# Tuning a minibinder against a Trm112 family protein

This site on a Trm112 family protein from Nitrososphaerota posed a problem of fit. It is rich in methionine, leucine, isoleucine and proline, mostly in loops, so a binder has to cover an irregular, greasy surface while satisfying any polar groups it shields from water.

Target sequence: MNKKMIDMLVCPIDKQFPLELHEVKSKQEAILEGVLFCSKCSRFYPIIEEIPIMLPDELRDKKQDMDFLEKNKQKLPQKIIKDAKPWHL

Starting binder, 68 residues: GVKERLLKLLDEHPDYFVEAIRERAESNEGNPEAKKYFEDILEAYEEKGDSEAREELVFAAVSYFFSQ

Modelled complex:
């Protein structure tokens, strides 16, 4: 994901803008891993392999999401790690 | 990786992804360039269905861009 995309992305559930961007791993202008977070509904959307995975709950991959949170828990705010939707650690 | 998992999800739920892109085309009546972008993605997917068209469809759908 290019960092400038944050200015064009909204929550797929409630259209909230702007989303919070939490970079975990970046190279220049590319975000390789990170989180987009909606402050309105408290949903998180992982960025994995540069892809922002902005899917509704029923299409989310729980194992992939939980593995991502566990891997990155030391680099992400507690409001995401412990309290985010659709699931958290 | 993630690309392969998203392509599998497209195969399992094609209606979600097709409708998601169709709705973005329809919501951009005031922006002909954006509307055409989404319509071309749909056309390529529906006419060719090749790996490039499938990838473009799923990547556009999961990148929930602000629409007018």
């Amino acid at each position: 994901m290019n960092k400038k995309m944050i200015d064009m992305l909204v929550c797929p559930i409630d259209k909230q803008f702007p989303l919070e961007l939490h970079e975990v791993k970046s190279k220049q202008e590319a975000i390789l891993e990170g989180v987009l977070f909606c402050s309105k509904c408290s949903r998180f959307y992982p960025i994995i392999e540069e892809i922002p995975i902005m899917l509704p709950d029923e299409l989310r991959d729980k194992k992939q999401d939980m593995d991502f949170l566990e891997k990155n828990k030391q680099k992400l705010p507690q409001k995401i790690i412990k309290d985010a939707k659709p699931w958290h650690l | 990786g993630v690309k392969e998992r998203l392509l599998k999800l497209l195969d399992e739920h094609p209606d979600y992804f097709v409708e998601a892109i169709r709705e973005r085309a329809e919501s951009n009546e005031g922006n002909p360039e954006a509307k055409k972008y989404f319509e071309d993605i749909l056309e390529a997917y529906e006419e060719k269905g090749d790996s490039e068209a499938r990838e473009e469809l799923v990547f556009a759908a999961v990148s929930y861009f602000f629409s007018q």

All structures and binding effects described here were computed, not measured.

At the start, the binder's first two helices lay against the target between Ile48 and Gln64. Its fourth helix met target Ile51, Met54 and Leu55, and its C-terminal loop reached the stretch from Met5 to Lys15. Each step modified the working design, meaning the best so far, and substitutions were carried forward only if they improved on it.

## Step 1: L9V and A20R

In the L9V/A20R variant, predicted recognition of the target was better. In helix 1, binder Leu9 had touched target Leu55 and Leu59, and the shorter valine retained only Leu59. In helix 2, binder Ala20 had lacked a steady partner, whereas arginine hydrogen-bonded to the backbone of target Met54. That bond was a plausible source of the gain, although the substitutions were not separated. Both entered the working design.

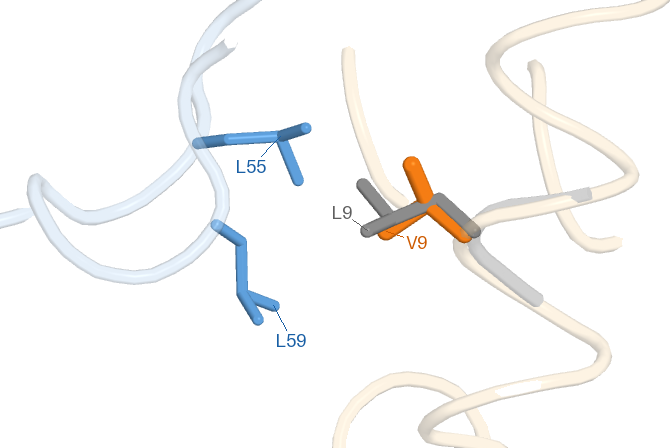
L9V beside target Leu55 and Leu59, with the old side chain gray, the new one orange and target residues blue. The close-ups each come from a single predicted structure, whose polar contacts are dashed; only those that persist from model to model count as bonds in the text.

## Step 2: V2F and K3I

Taken together, V2F and K3I appeared to strongly disfavor predicted binding. Binder Val2, in helix 1, had nestled among target Ile48, Glu49, Ile51 and Ile53, while binder Lys3 only grazed Glu49 and Ile51. The variant could not be placed reliably on the target. The ring may have been too bulky, or losing a positive charge near Glu49 may have mattered.

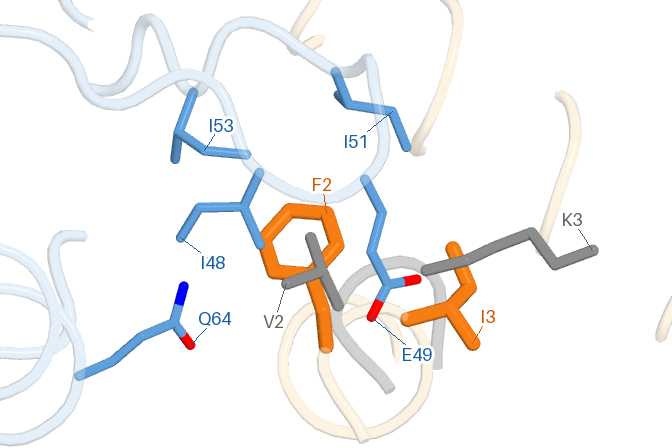
V2F and K3I with target Ile48, Glu49, Ile51, Ile53 and Gln64.

## Step 3: Y64K and F65P

Predicted affinity with Y64K and F65P fell far below that of the working design. In the binder's terminal loop, Tyr64 had made a backbone hydrogen bond with target Val10 and covered Val10, Pro12 and Met54. Binder Phe65 had rested on target Met5, Met8 and Leu9. Their replacements merely brushed the surface, and binder Arg20 lost its bond. A new contact from binder Ser63 to target Pro52 was apparently little compensation for both rings.

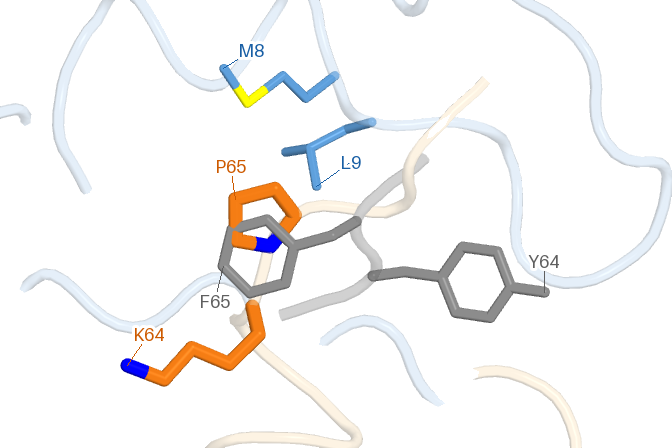
Y64K and F65P near target Met8 and Leu9, with the old binder laid onto the new pose.

## Step 4: Y16L and S63W

In the Y16L/S63W variant, modelled recognition was much poorer. Binder Tyr16, in helix 2, had leaned on target Pro56 and Leu59, and binder Ser63 had lightly touched target Met5, Leu9, Pro52 and Met54. No dependable complex emerged. Tryptophan could have crowded the start of the terminal loop, and leucine could have fallen short of tyrosine's reach.

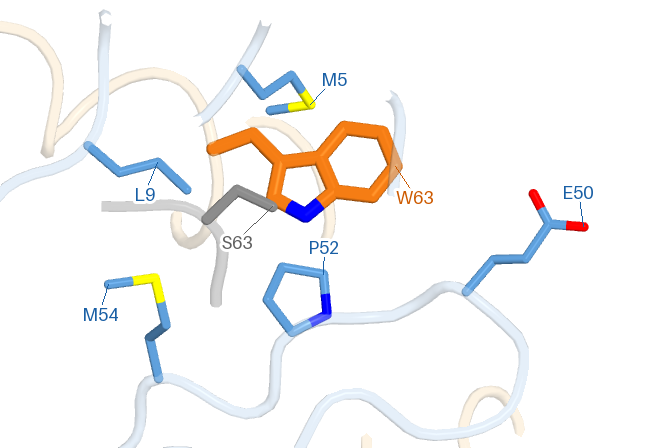
S63W among target Met5, Leu9, Pro52 and Met54.

## Step 5: F65Y and F66H

As a pair, F65Y and F66H were predicted to disfavor binding. Binder Tyr65 still met target Met5, Met8 and Leu9. Binder His66 kept phenylalanine's backbone bond with target Met8 and its contacts with Met8 and Val10. The contacts therefore did not explain the decline, though more polar rings generally cost more to strip of water.

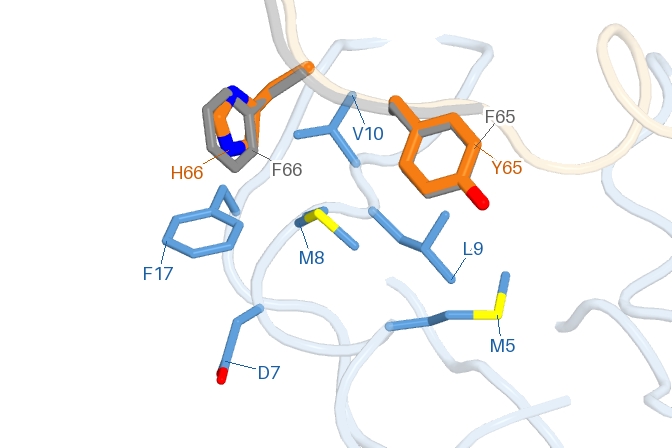
F65Y and F66H against target Met5, Met8, Leu9 and Val10.

## Step 6: S63G

Computed affinity declined sharply with S63G. Binder Ser63 had made only glancing contacts, and glycine kept those with target Leu9 and Pro52. Elsewhere, however, target Met54 lost both its hydrogen bond from binder Arg20 and its contact with binder Tyr64. Glycine frees the backbone, so serine may have helped mainly by keeping the loop in shape.

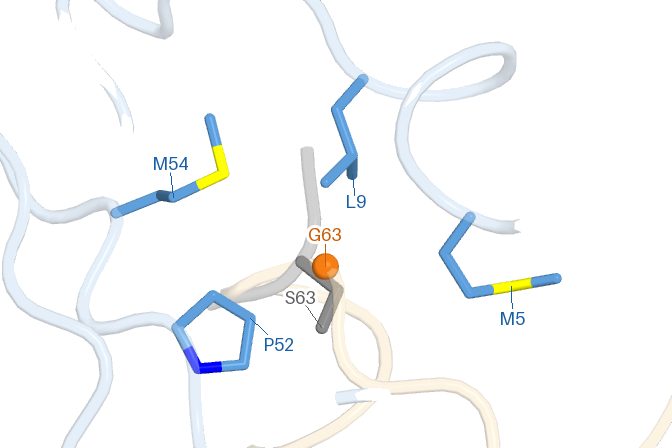
S63G near target Met5, Leu9, Pro52 and Met54.

## Step 7: H13L

In the H13L variant, recognition was predicted to be much poorer. Binder His13, in the loop between the first two helices, had lain against target Leu59, and its replacement left no trustworthy binding pose. That contact did not explain the loss, since leucine normally suits a hydrophobic neighbor. Histidine's shape or polarity may have supported the turn itself.

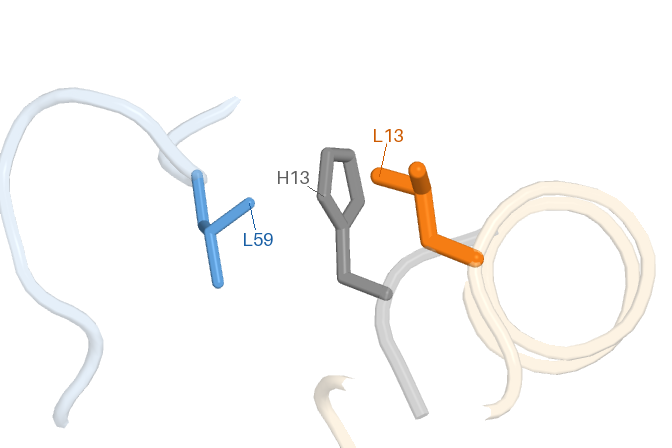
H13L beside target Leu59.

## Step 8: R24F and F65P

Together, R24F and F65P appeared to disfavor binding in the model. Replacing binder Arg24 in helix 2 removed a like charge near target Lys15, but phenylalanine found no steady partner. Binder Pro65 only skimmed target Met8 and Leu9. Although binder Ser63 gained contact with target Pro52, binder Arg20 and Val62 lost their bonds to target Met54, as did binder Tyr64 to target Val10. Proline's constrained backbone may have shifted the whole loop.

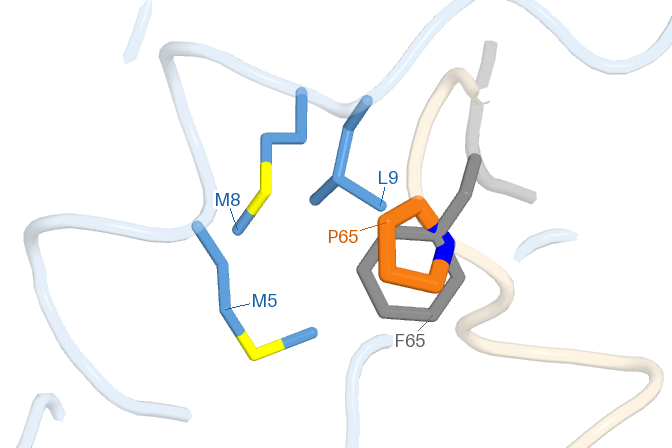
F65P facing target Met5, Met8 and Leu9.

## Step 9: R20I

Expected affinity with R20I dropped far below that of the working design. Binder Arg20 had reached from helix 2 to the backbone of target Met54, whereas isoleucine made no lasting contact. A short hydrocarbon side chain cannot donate a hydrogen bond, so this supported the idea that arginine had contributed in step 1.

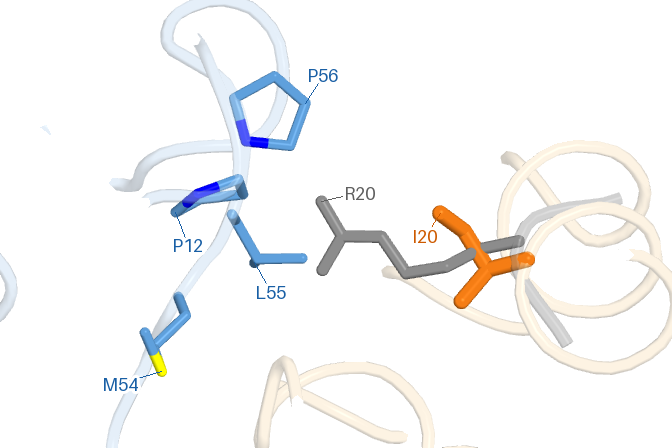
R20I with target Pro12, Met54, Leu55 and Pro56.

## Step 10: Y64F

In the Y64F variant, computed recognition was poorer. Binder Phe64 preserved the backbone bond with target Val10 and still covered Val10, Pro12 and Met54, leaving the result unexplained by contacts. Tyrosine had hydrogen-bonded to target Lys15 in the starting design, hinting at a use for its hydroxyl, but that bond was not evident in the working design.

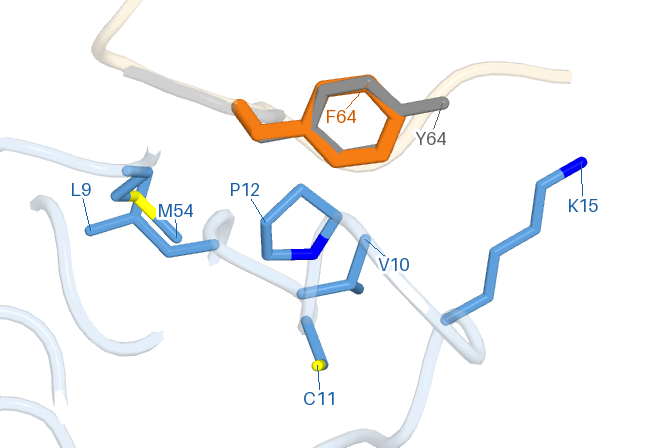
Y64F among target Val10, Pro12, Lys15 and Met54.

## Step 11: Y64M and F65P

Predicted affinity showed a large decline with Y64M and F65P. Binder Met64 still reached target Pro12 and Met54 but lost Val10, backbone bond included. Binder Pro65 held none of phenylalanine's contacts, while binder Ser63 again settled against target Pro52. A flexible hydrophobic chain followed by proline seemed unable to stand in for the aromatic pair.

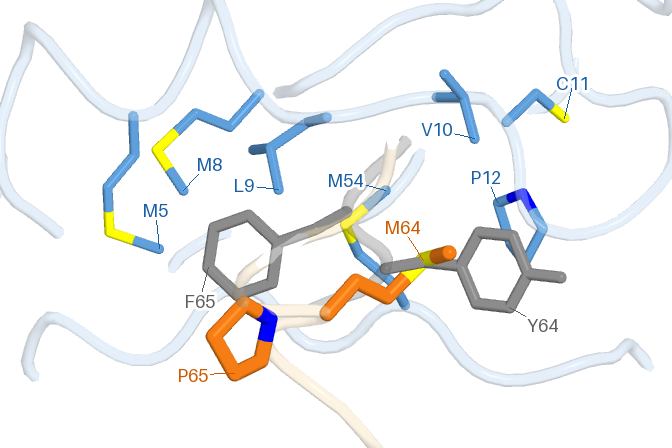
Y64M and F65P with target Met5, Met8, Leu9, Val10, Pro12 and Met54.

## Step 12: G1H and F66N

In combination, G1H and F66N were computed to disfavor binding. At the binder's N-terminus, histidine turned glycine's faint contact with target Glu49 into a backbone hydrogen bond. Binder Asn66 kept the backbone bond with target Met8 and the contact with Val10, but no longer packed against Met8. The lost hydrophobic cover may have outweighed the new bond.

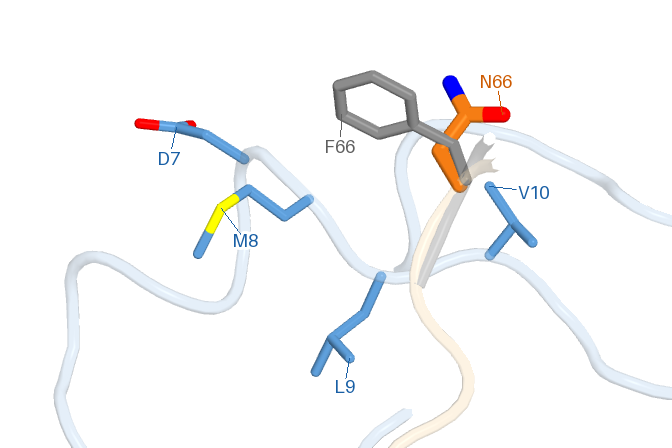
F66N beside target Asp7, Met8, Leu9 and Val10.

## Step 13: R20K

In the R20K variant, predicted recognition was poorer. Binder Lys20 conserved the charge but lost the bond to the backbone of target Met54 and found no other steady contact. Alongside R20I, this suggested that charge alone was insufficient, and that arginine's longer reach and branched hydrogen-bonding group mattered.

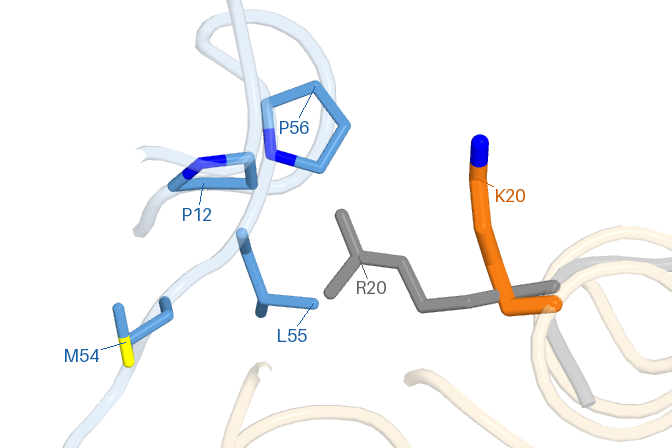
R20K with target Pro12, Met54, Leu55 and Pro56.

## Step 14: F59L

Taken on its own, F59L appeared to favor predicted binding. Binder Phe59, in helix 4, had contacted target Ile51 at the start, but in the working design it only grazed target Met5 and Pro52. Leucine sat against Ile51, probably because a smaller, branched side chain fitted there more easily than a flat ring. F59L joined the working design.

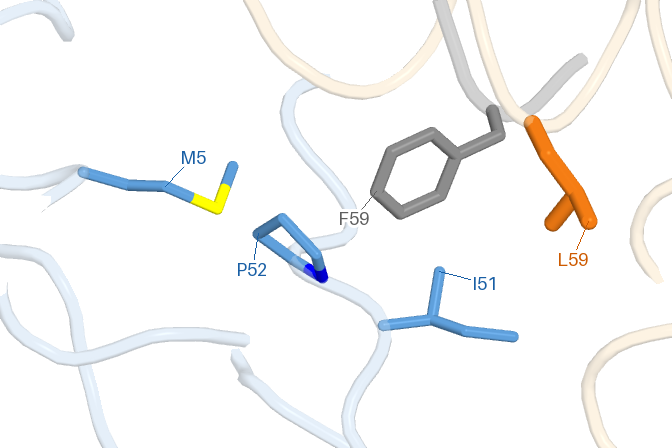
F59L near target Met5, Ile51 and Pro52.

## Step 15: F65W

Modelled affinity with F65W declined from the updated working design. Binder Trp65 kept contact with target Met5 and Met8 but lost target Leu9. The larger ring apparently could not sit as phenylalanine had, so extra hydrophobic area brought no advantage.

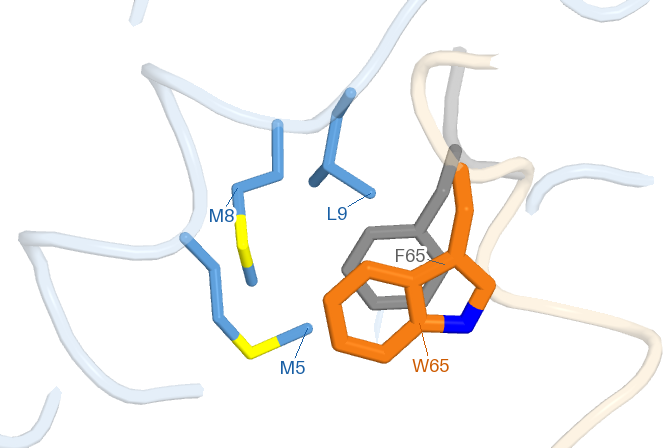
F65W against target Met5, Met8 and Leu9.

## Step 16: L6D and Y64F

In the L6D/Y64F variant, expected recognition was far poorer. Binder Leu6, in helix 1, had rested on target Ile51, and binder Tyr64 on target Val10, Pro12 and Met54. The new pose was too uncertain to interpret. Y64F alone had cost less in an earlier background, which pointed to the penalty of placing a charged aspartate against isoleucine.

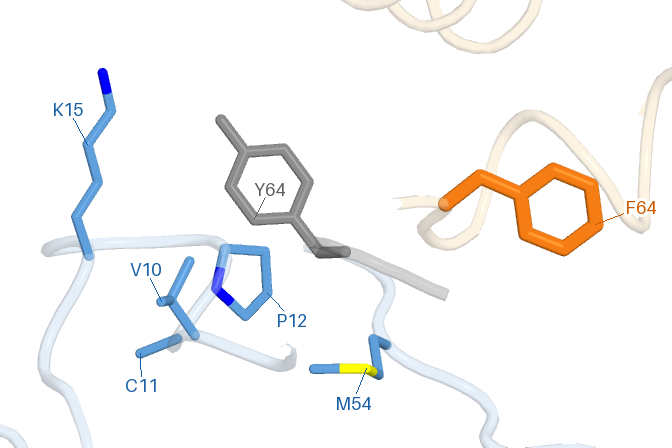
Y64F near target Val10, Pro12, Lys15 and Met54, with the variant laid onto the earlier design's pose.

## Step 17: V62R

By itself, V62R was predicted to strongly disfavor binding. At the end of helix 4, binder Val62 had paired its backbone with that of target Met54 and touched target Leu55. The arginine variant found no convincing placement. A long, charged side chain probably could not fit where the backbones came so close.

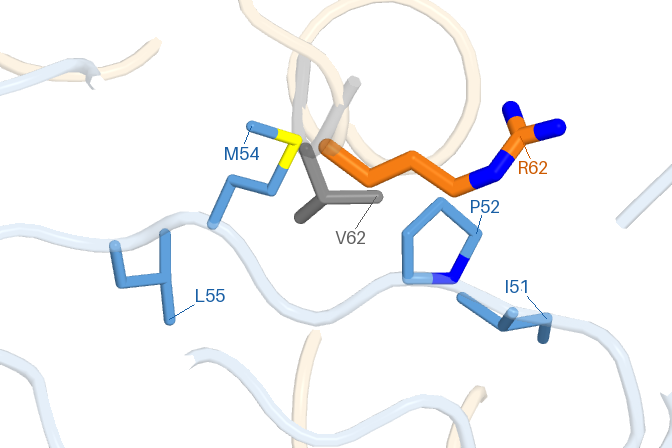
V62R among target Ile51, Pro52, Met54 and Leu55.

## Step 18: V9F and F65W

Computed affinity fell steeply with V9F and F65W. Binder Val9 had contacted target Leu59, and binder Phe65 target Met5, Met8 and Leu9, but the variant gave no reliable complex. Because F65W alone had been less damaging, the phenylalanine likely added a problem of its own, perhaps by crowding helix 1.

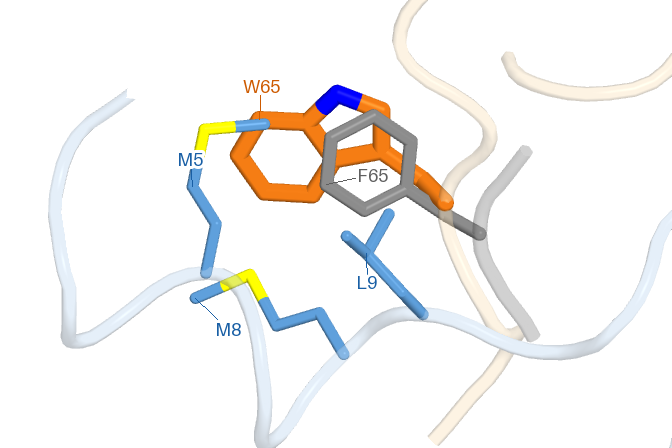
F65W beside target Met5, Met8 and Leu9.

## Step 19: V2N

In the V2N variant, modelled recognition was poorer. Binder Asn2 retained valine's contacts with target Ile48, Glu49 and Ile53 and its backbone bond to Glu49. It added hydrogen bonds to target Gln64 and the Ile48 backbone, while binder Arg5 lost its bond to Gln64. The new bonds may not have repaid that loss and the cost of burying an amide among isoleucines.

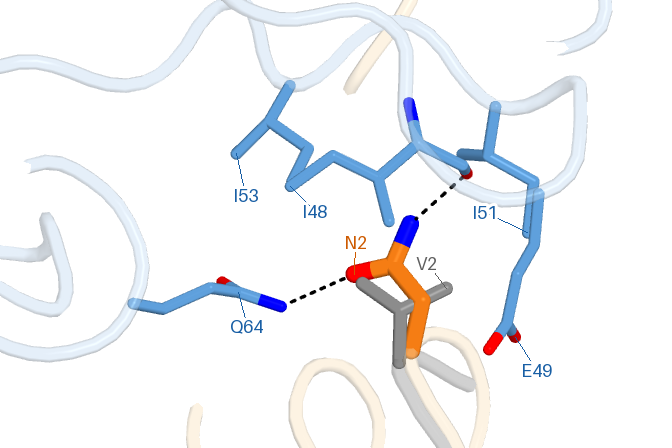
V2N with target Ile48, Glu49, Ile51, Ile53 and Gln64.

## The final design: L9V, A20R and F59L

The best design carried these three substitutions and was predicted to bind far better than the start, with a confidently modelled interface.

Final sequence: GVKERLLKVLDEHPDYFVERIRERAESNEGNPEAKKYFEDILEAYEEKGDSEAREELVLAAVSYFFSQ

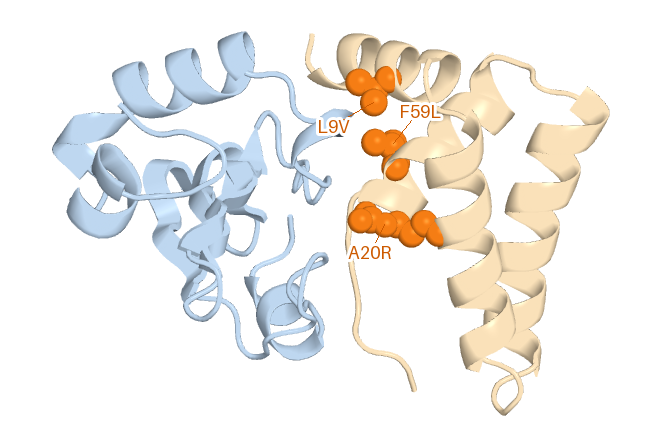
The whole final complex, with the target pale blue, the binder pale orange and the side chains changed by L9V, A20R and F59L as orange spheres.

## What this target wants from a binder

The predictions favored closely fitted hydrophobic side chains combined with hydrogen bonds to the target's backbone. Binder Val62, Tyr64 and Phe66 paired with the backbones of target Met54, Val10 and Met8, respectively, while binder Phe65 covered target Met5, Met8 and Leu9. Tyrosine was preferred to phenylalanine at binder position 64, and phenylalanine to tryptophan at 65. At binder position 20, arginine reached the target Met54 backbone where lysine and isoleucine did not.

Elsewhere, the models favored modest aliphatic residues: binder Val2 against target Ile48 and Ile53, binder Leu6 and Leu59 against target Ile51, and binder Val9 against target Leu59. Binder His13, Tyr16 and Phe17 completed the cover around that target leucine. Binder His13 and Ser63 both seemed more important than their sparse contacts suggested.

The predictions argued against glycine at binder position 63, arginine at 62 and asparagine at 2. Paired substitutions, which give less certain evidence, also counted against large rings at binder positions 2, 9 and 63, charge at 6, proline at 65 and polar residues at 66.